# Substitutions in a nanobody against a MoaF-like protein

The target is a MoaF-like domain-containing protein from Flavobacteriales.

Target sequence: MNTTSKKFYTNSRLKIKMNAIVLEMLFETENKMSFTIIDGGGKIENGYTETVETKVTELRTNLFLITWKEISGTTISQIHDLENKLVYTNITMTNGKFYQTTGTIITHNPY

Starting nanobody, numbered sequentially along the chain: QVQLVESGGGLVQPGRSLRLSCAASGYDLRYYDTAWYRQAPGKQRELVASIIHIWFIEYADSVKGRFTISRDNGKNTVYLQMNSLKPEDTAVYYCNVNNGKYWGQGTQVTVSS

Computed backbone of the complex, before any changes:
């Protein structure tokens, strides 16, 4: 993991709005992140949380690919465009269904 | 052992409502995709509604605006609220957890005058 990834994705918090959902991502170590639903839009329980093993890849300055697998087996590929405050998320389920969404970065508190 | 128990089916007149429940034991629903499927006589099983990941809910076009899927993690139960029922909604409704891994036995919904 290079020095730039460590700066932004170790002991740092990132709050994202995706559609009607607001979630917080806590990057604890270089490869561990916990996400928590802050506002589930009335459909998802507020406070839902899951801790996952992440891989962070720097694509270019202020542009990162973060990938992880959830306990369900669902895989997530997420692009963080820190310059434009955008998040692109690809979700692939174990049955092959594929979903794409775009969100915004509300706050980012690097360590 | 994993069990999924559907309830709430029955015979109702068109325009009425029913609420289906699927209670799970031996499996924690909060971490998994949950869905309702239905199968009418002579037809293939079709998706009605699903909770996909924590961010998405999907509905079949034929039920959109009339049916609502929800989940109560404290009761480990997924629901289907079915409003404005039509005769074409007549089917056996099945609860599905973890993308086809676990299925309930089904509950019959019949909509007729």
């Amino acid at each position: 993991m290079n020095t730039t990834s460590k700066k932004f994705y170790t002991n740092s918090r990132l709050k994202i709005k995706m559609n009607a959902i607001v979630l917080e991502m806590l990057f604890e170590t270089e490869n561990k992140m916990s996400f928590t639903i802050i506002d589930g839009g009335g459909k998802i329980e507020n406070g839902y949380t899951e801790t996952v093993e992440t891989k962070v890849t720097e694509l270019r300055t202020n542009l990162f690919l973060i990938t992880w697998k959830e306990i369900s087996g669902t895989t997530i590929s997420q692009i963080h465009d820190l310059e434009n405050k955008l998040v692109y998320t690809n979700i692939t389920m174990t049955n092959g269904k594929f979903y794409q969404t775009t969100g915004t970065i509300i706050t980012h508190n690097p360590y | 052992q994993v069990q999924l128990v559907e309830s709430g089916g029955g015979l109702v007149q068109p325009g009425r409502s029913l609420r289906l429940s699927c209670a799970a034991s031996g499996y924690d629903l909060r971490y998994y995709d949950t869905a309702w499927y239905r199968q009418a006589p002579g037809k293939q099983r079709e998706l009605v509604a699903s909770i996909i990941h924590i961010w998405f809910i999907e509905y079949a076009d034929s039920v959109k605006g009339r049916f609502t899927i929800s989940r109560d993690n404290g009761k480990n139960t997924v629901y289907l609220q079915m409003n404005s029922l039509k005769p074409e909604d007549t089917a056996v409704y099945y609860c599905n957890v973890n993308n086809g891994k676990y299925w309930g036995q089904g509950t019959q919904v019949t909509v007729s005058s």

Every structure and binding effect described here is a computed prediction, not a measurement.

## Step 1: Y32R

What happens when the binder's CDR1 trades an aromatic ring for a positive charge in Y32R? The starting design, which is the first parent sequence, cannot be placed reliably on the target, so the partners of Y32 are unknown. Predicted binding is weaker, and Y32 stays. The variant's position is also uncertain, leaving no contacts to explain the loss.

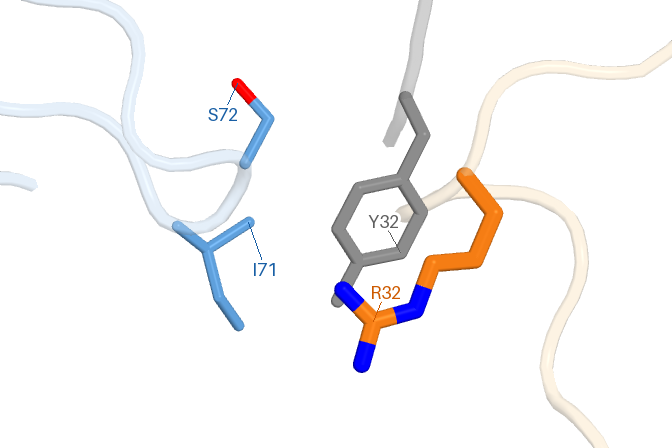
Y32R near target I71 and S72, with the old side chain gray, the new one orange and target residues blue. In every panel, a dashed line is a polar contact in that particular model; the text goes by what most predictions agree on, which may be fewer bonds.

## Step 2: N99E

How does CDR3 respond to the negative charge of N99E? No contacts can yet be assigned to N99. Predicted binding is about the same, so the parent sequence stands. E99 does settle against target M93 and N95, though to no clear benefit.

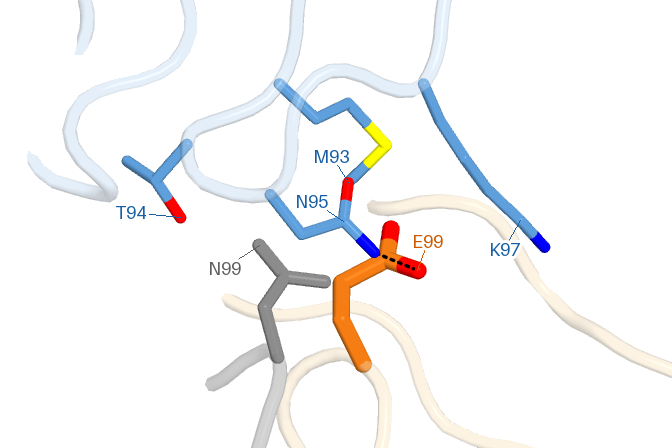
N99E beside target M93, T94, N95 and K97.

## Step 3: Y31E

What about an acid in CDR1, through Y31E? The parent model leaves open what Y31 touches. The substitution gives weaker predicted binding and is dropped. With no dependable binding mode for the variant either, the cause is unclear.

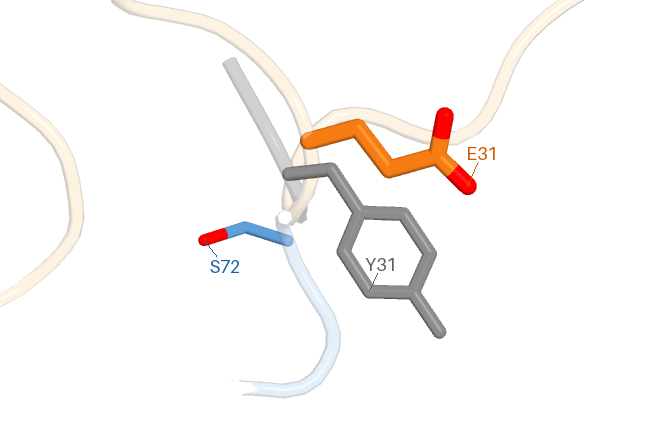
Y31E near target S72, with the old binder laid onto the new pose.

## Step 4: I52R

What does I52R do by putting a long, charged side chain at a hydrophobic CDR2 position? The surroundings of I52 are still unresolved. Predicted binding comes out weaker, and isoleucine remains. Losing hydrophobic surface may matter, but the variant's placement is too uncertain to show it.

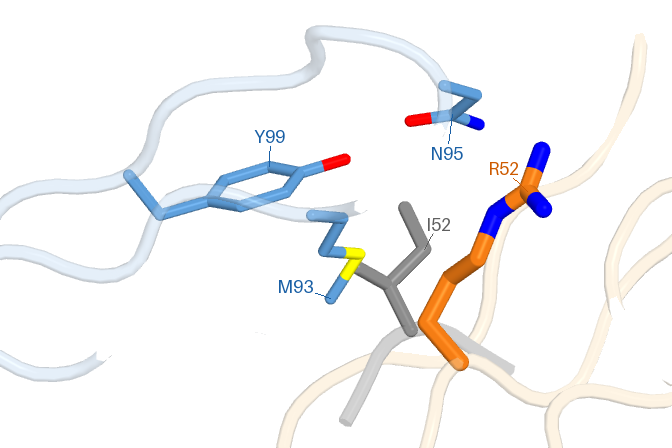
I52R with target M93, N95 and Y99.

## Step 5: D33R

How does a charge reversal in CDR1, D33R, play out? D33 has no established target partner at this stage. With arginine, predicted binding is weaker, so aspartate is retained. The complex remains poorly defined and offers no explanation.

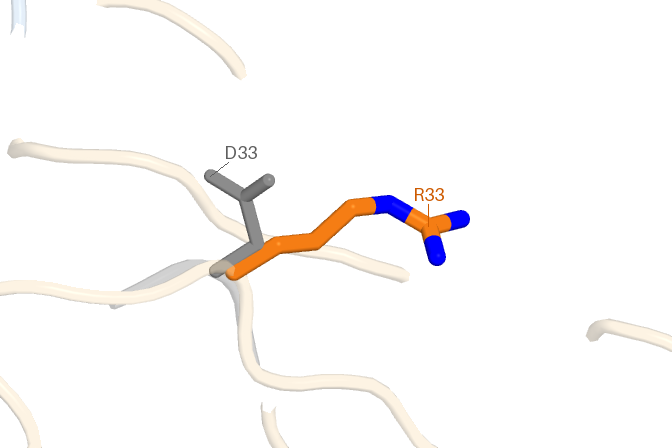
D33R with the old binder laid onto the new pose and no target residue near enough to draw.

## Step 6: W55H

What follows when W55H gives CDR2 a smaller, more polar ring? Where W55 meets the target is not yet clear. The result is weaker predicted binding, and tryptophan stays. Its broad nonpolar face may be useful, although neither design docks convincingly enough to confirm this.

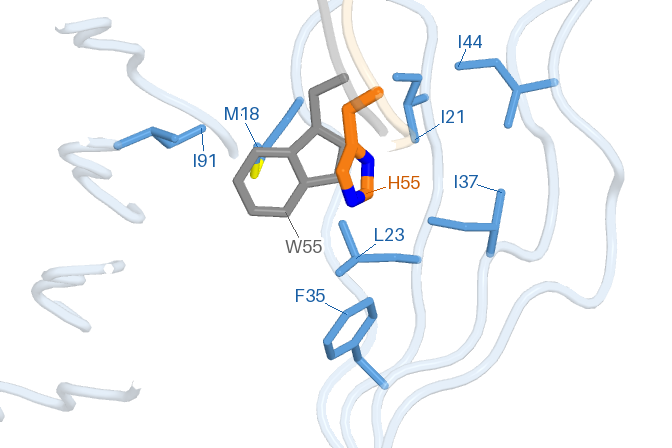
W55H among target M18, I21, L23, F35, I37, I44 and I91.

## Step 7: Y31W

Does ring size matter in CDR1, where Y31W enlarges the side chain? The contacts of Y31 remain unknown. Predicted binding is weaker, and the parent sequence is unchanged. Tyrosine thus fares better than both an acid and a larger aromatic, for reasons these uncertain models do not reveal.

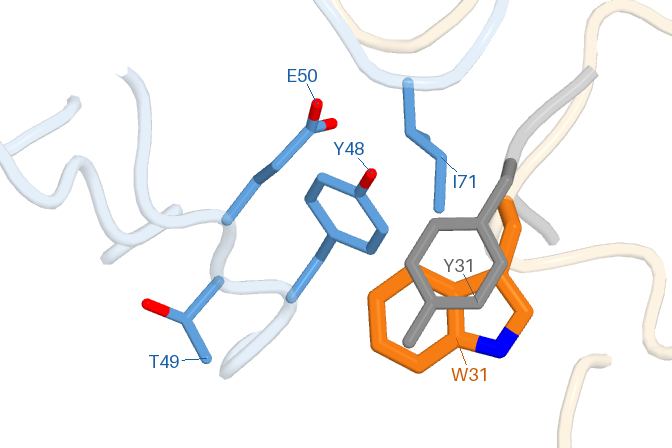
Y31W near target Y48, T49, E50 and I71.

## Step 8: F56L

What comes of F56L, which swaps a CDR2 ring for a branched aliphatic group? F56 cannot be assigned any reliable contact. Predicted binding is stronger, and F56L enters the parent sequence. The nanobody now takes a defined position, with L56 against target Y99. Leucine probably fits where a rigid ring is awkward, while keeping the position hydrophobic.

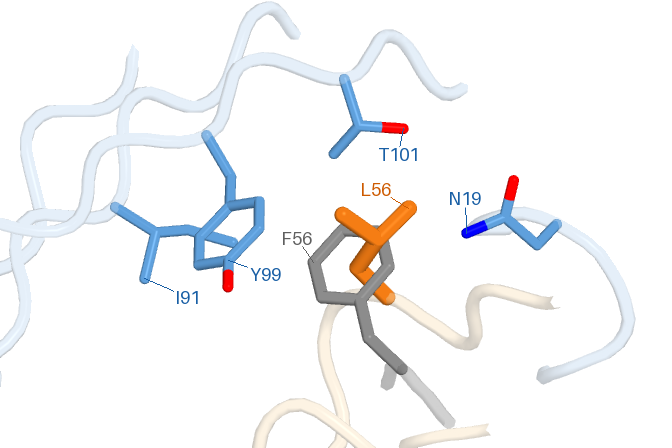
F56L with target N19, I91, Y99 and T101.

## Step 9: I54M

How does the longer, unbranched side chain of I54M fare in CDR2? I54 rests on target F35, I37 and Y48, a hydrophobic patch on the strands. Predicted binding becomes far weaker, and the substitution is discarded. The binder no longer has a reliable placement, perhaps because flexible methionine matches this patch less well than a compact, branched residue.

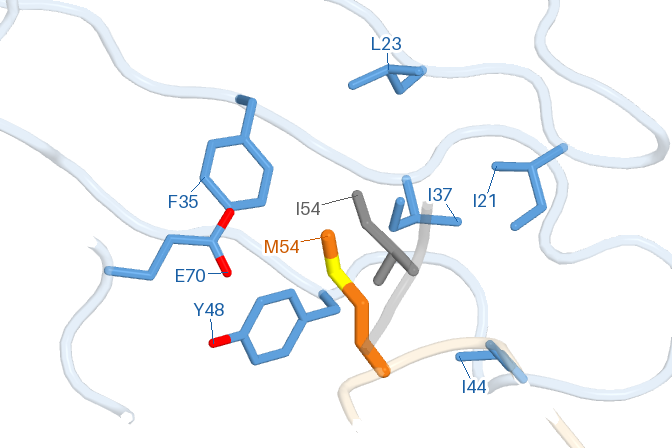
I54M among target residues including L23, F35, I37 and Y48.

## Step 10: I54N

What if the same position turns polar, with I54N? The isoleucine being replaced touches target F35, I37 and Y48. Far weaker predicted binding follows, so I54 stays. The defined binding mode is lost again. A likely reason is that burying an amide among nonpolar groups costs hydrogen bonds to water without replacing them.

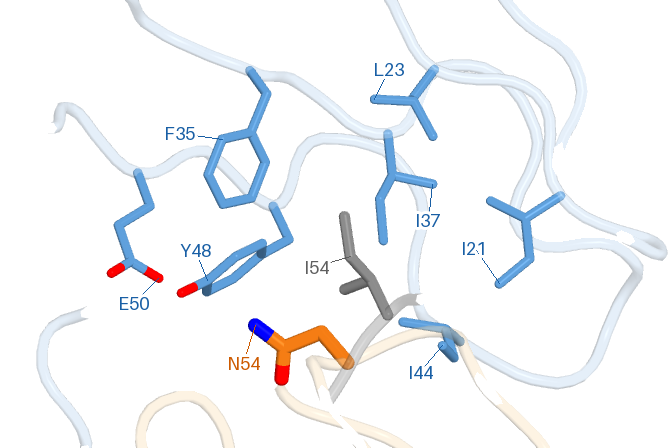
I54N laid onto the earlier design's pose, near target F35, I37, Y48 and E50.

## Step 11: I54V

What is the effect of I54V, which removes one carbon but keeps the branch? In the parent sequence, I54 still lies against target F35, I37 and Y48. Valine makes predicted binding stronger and is carried forward with F56L.

V54 keeps those partners and adds target L23. Elsewhere, binder I57 reaches target I21, while binder N99 stops packing against target N95. The shorter side chain may let CDR2 seat more snugly on the strands.

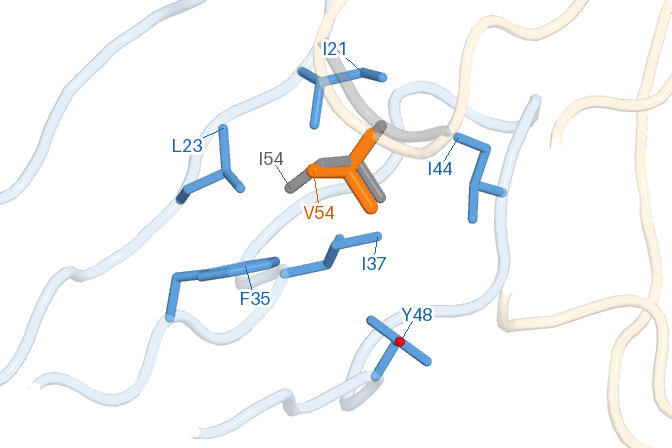
I54V with target I21, L23, F35, I37, I44 and Y48.

## Step 12: N99E

What does N99E do in the updated parent sequence? In CDR3, N99 now touches target M93 and K97 and forms hydrogen bonds with N95 and K97. Predicted binding is essentially unchanged, and asparagine is kept.

E99 lies along target M93, T94 and N95. It forms hydrogen bonds with the T94 side chain and the backbone of T94 and N95, and its own backbone bonds to N95. Binder N73 loses a backbone hydrogen bond to target E45. Gains and losses appear to cancel.

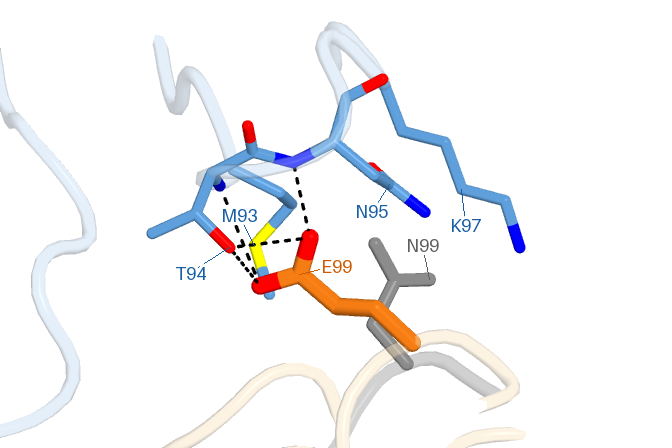
N99E alongside target M93, T94, N95 and K97.

## Step 13: N99R

How does the opposite charge, N99R, compare? The outgoing asparagine contacts target M93 and bonds to N95 and K97. Predicted binding is far weaker, and N99 remains. The variant cannot be positioned with confidence. Since glutamate is tolerated here, repulsion from target K97 is a plausible cause, though arginine's bulk could also contribute.

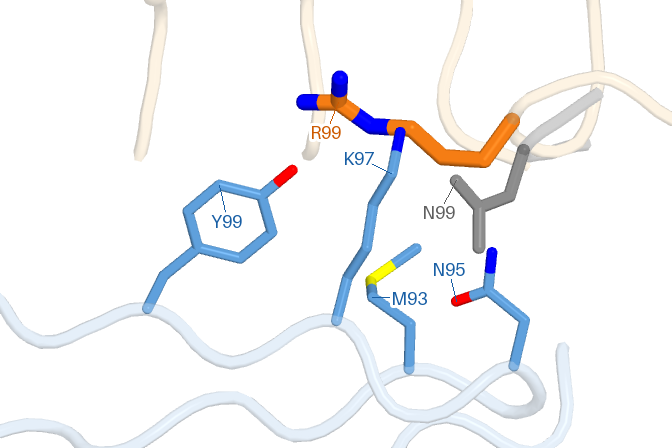
N99R laid onto the earlier design's pose, beside target M93, N95, K97 and Y99.

## Step 14: L56Y

What happens when L56Y returns an aromatic ring to this CDR2 position? L56 leans on target Y99. The substitution leaves predicted binding far weaker and is not kept.

Y56 touches target Y99 and T101. Binder I52 shifts from target I91 to M93, and binder V54 loses target L23. Binder N99 gains packing with target N95 but loses its hydrogen bond to K97. Leucine outperforms both phenylalanine and tyrosine, suggesting that a ring here disturbs how the loop sits.

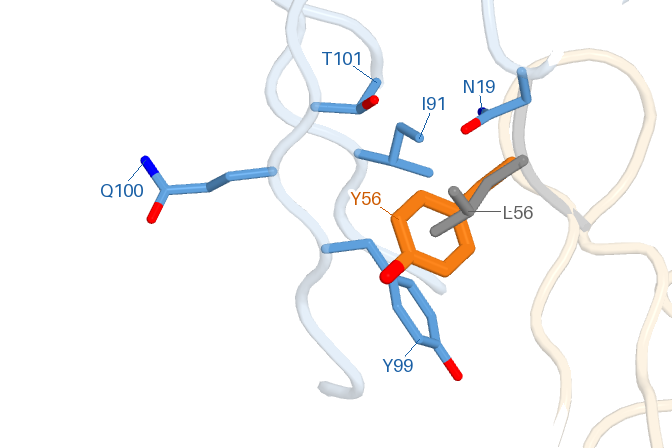
L56Y with target N19, I91, Y99, Q100 and T101.

## Step 15: I57V

What does shortening another CDR2 isoleucine, through I57V, bring? I57 contacts target I21 and K43. Here predicted binding is weaker, so isoleucine stays.

V57 keeps target K43 and bonds through its backbone to N19, but no longer reaches I21. Binder V54 exchanges target L23 for I44, and binder N99 gains packing with target N95. Binder W55 and T68 lose target M18 and K43, respectively. The lost packing probably outweighs the additions.

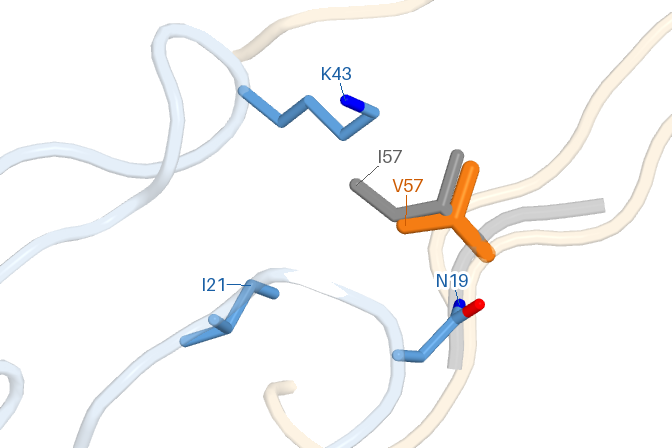
I57V near target N19, I21 and K43.

## Step 16: E58W

How does E58W, from an acid to a large aromatic, affect CDR2? E58 only grazes target Y99. Stronger predicted binding results, and E58W joins the parent sequence.

W58 packs against target Y99, while binder I52 and N99 gain packing with target M93 and N95, respectively. Hydrogen bonds from binder N73 to target E45 and from binder N99 to target K97 disappear. Covering the tyrosine with a broad ring seems to repay that cost.

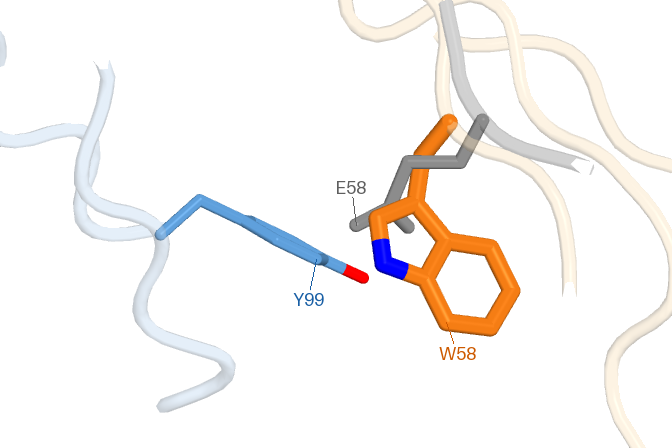
E58W beside target Y99.

## Step 17: I52L

Does the branch point matter when I52L moves it within a CDR2 side chain? I52 sits against target I91, M93 and Y99. Predicted binding turns far weaker, and isoleucine is retained. L52 keeps target M93 and Y99 but loses I91, while binder I57 gains target I44. The site may need isoleucine's exact shape, although these modest shifts do not fully explain so large a loss.

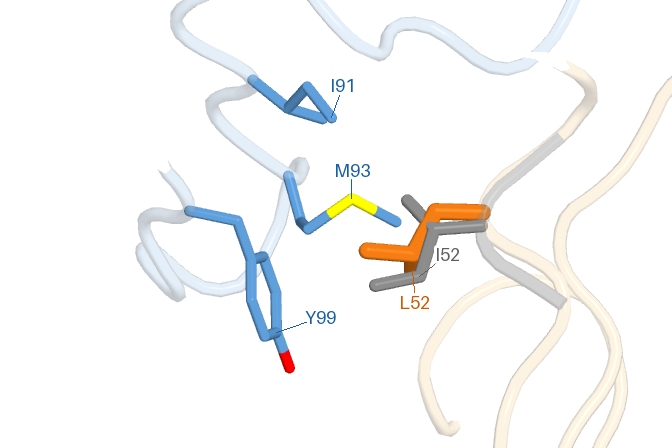
I52L with target I91, M93 and Y99.

## Step 18: V54I

What does restoring isoleucine through V54I do now that W58 is present? In CDR2, V54 contacts target L23, F35, I37 and Y48. Predicted binding is weaker, so valine stays. I54 holds the same partners and adds target I44, but binder W58 loses its packing with target Y99. Extra bulk at one position apparently costs a contact further along the loop.

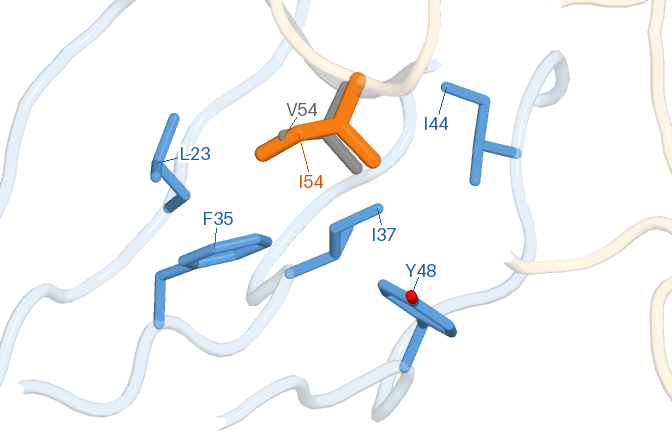
V54I among target L23, F35, I37, I44 and Y48.

## What does this target want from a binder?

The best design carries F56L, I54V and E58W. Its predicted binding is far stronger than that of the start, and its interface is modelled with moderate confidence.

Final sequence: QVQLVESGGGLVQPGRSLRLSCAASGYDLRYYDTAWYRQAPGKQRELVASIIHVWLIWYADSVKGRFTISRDNGKNTVYLQMNSLKPEDTAVYYCNVNNGKYWGQGTQVTVSS

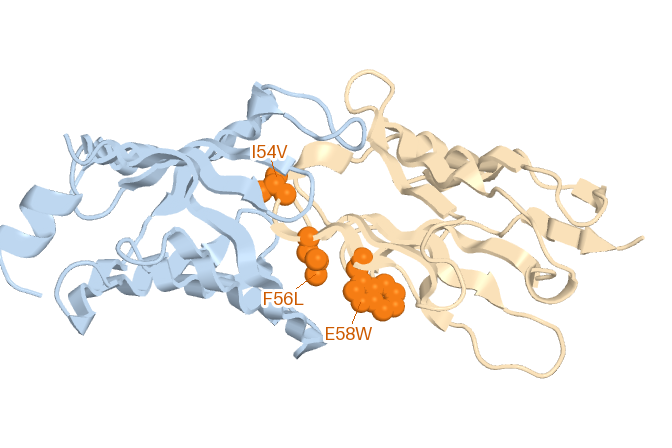
The final complex, with the target pale blue, the binder pale orange and the side chains changed by I54V, F56L and E58W as orange spheres.

The predictions favor a closely fitted, hydrophobic CDR2 lying across the target's strands. Binder position 54 does best with small, branched valine against target L23, F35, I37 and Y48. Position 52 favors isoleucine against target I91, M93 and Y99, and that tyrosine is also covered by the binder's aliphatic L56 and aromatic W58. Binder I57 supplies the length to reach target I21. Binder W55 spans target L23, F35, W68, I76 and I91 and forms a hydrogen bond with E70.

Around this core, binder Y31, Y32 and D33 meet target Y48 and I71, S72, and M93, respectively, and binder position 99 accepts asparagine or glutamate beside target N95. Hydrogen bonds also join binder H53 to target E50, and the binder's framework to target K43, E45 and K97, though no step tests them directly.

The predictions disfavor larger or polar residues at binder position 54, aromatic rings at 56, smaller side chains at 55 and 57, leucine or arginine at 52, and arginine at 99. The CDR1 substitutions tried also fare poorly, though all come before a reliable binding mode emerges. Overall, the models favor side chains shaped to let the whole loop sit well, even over ones that touch more of the target themselves.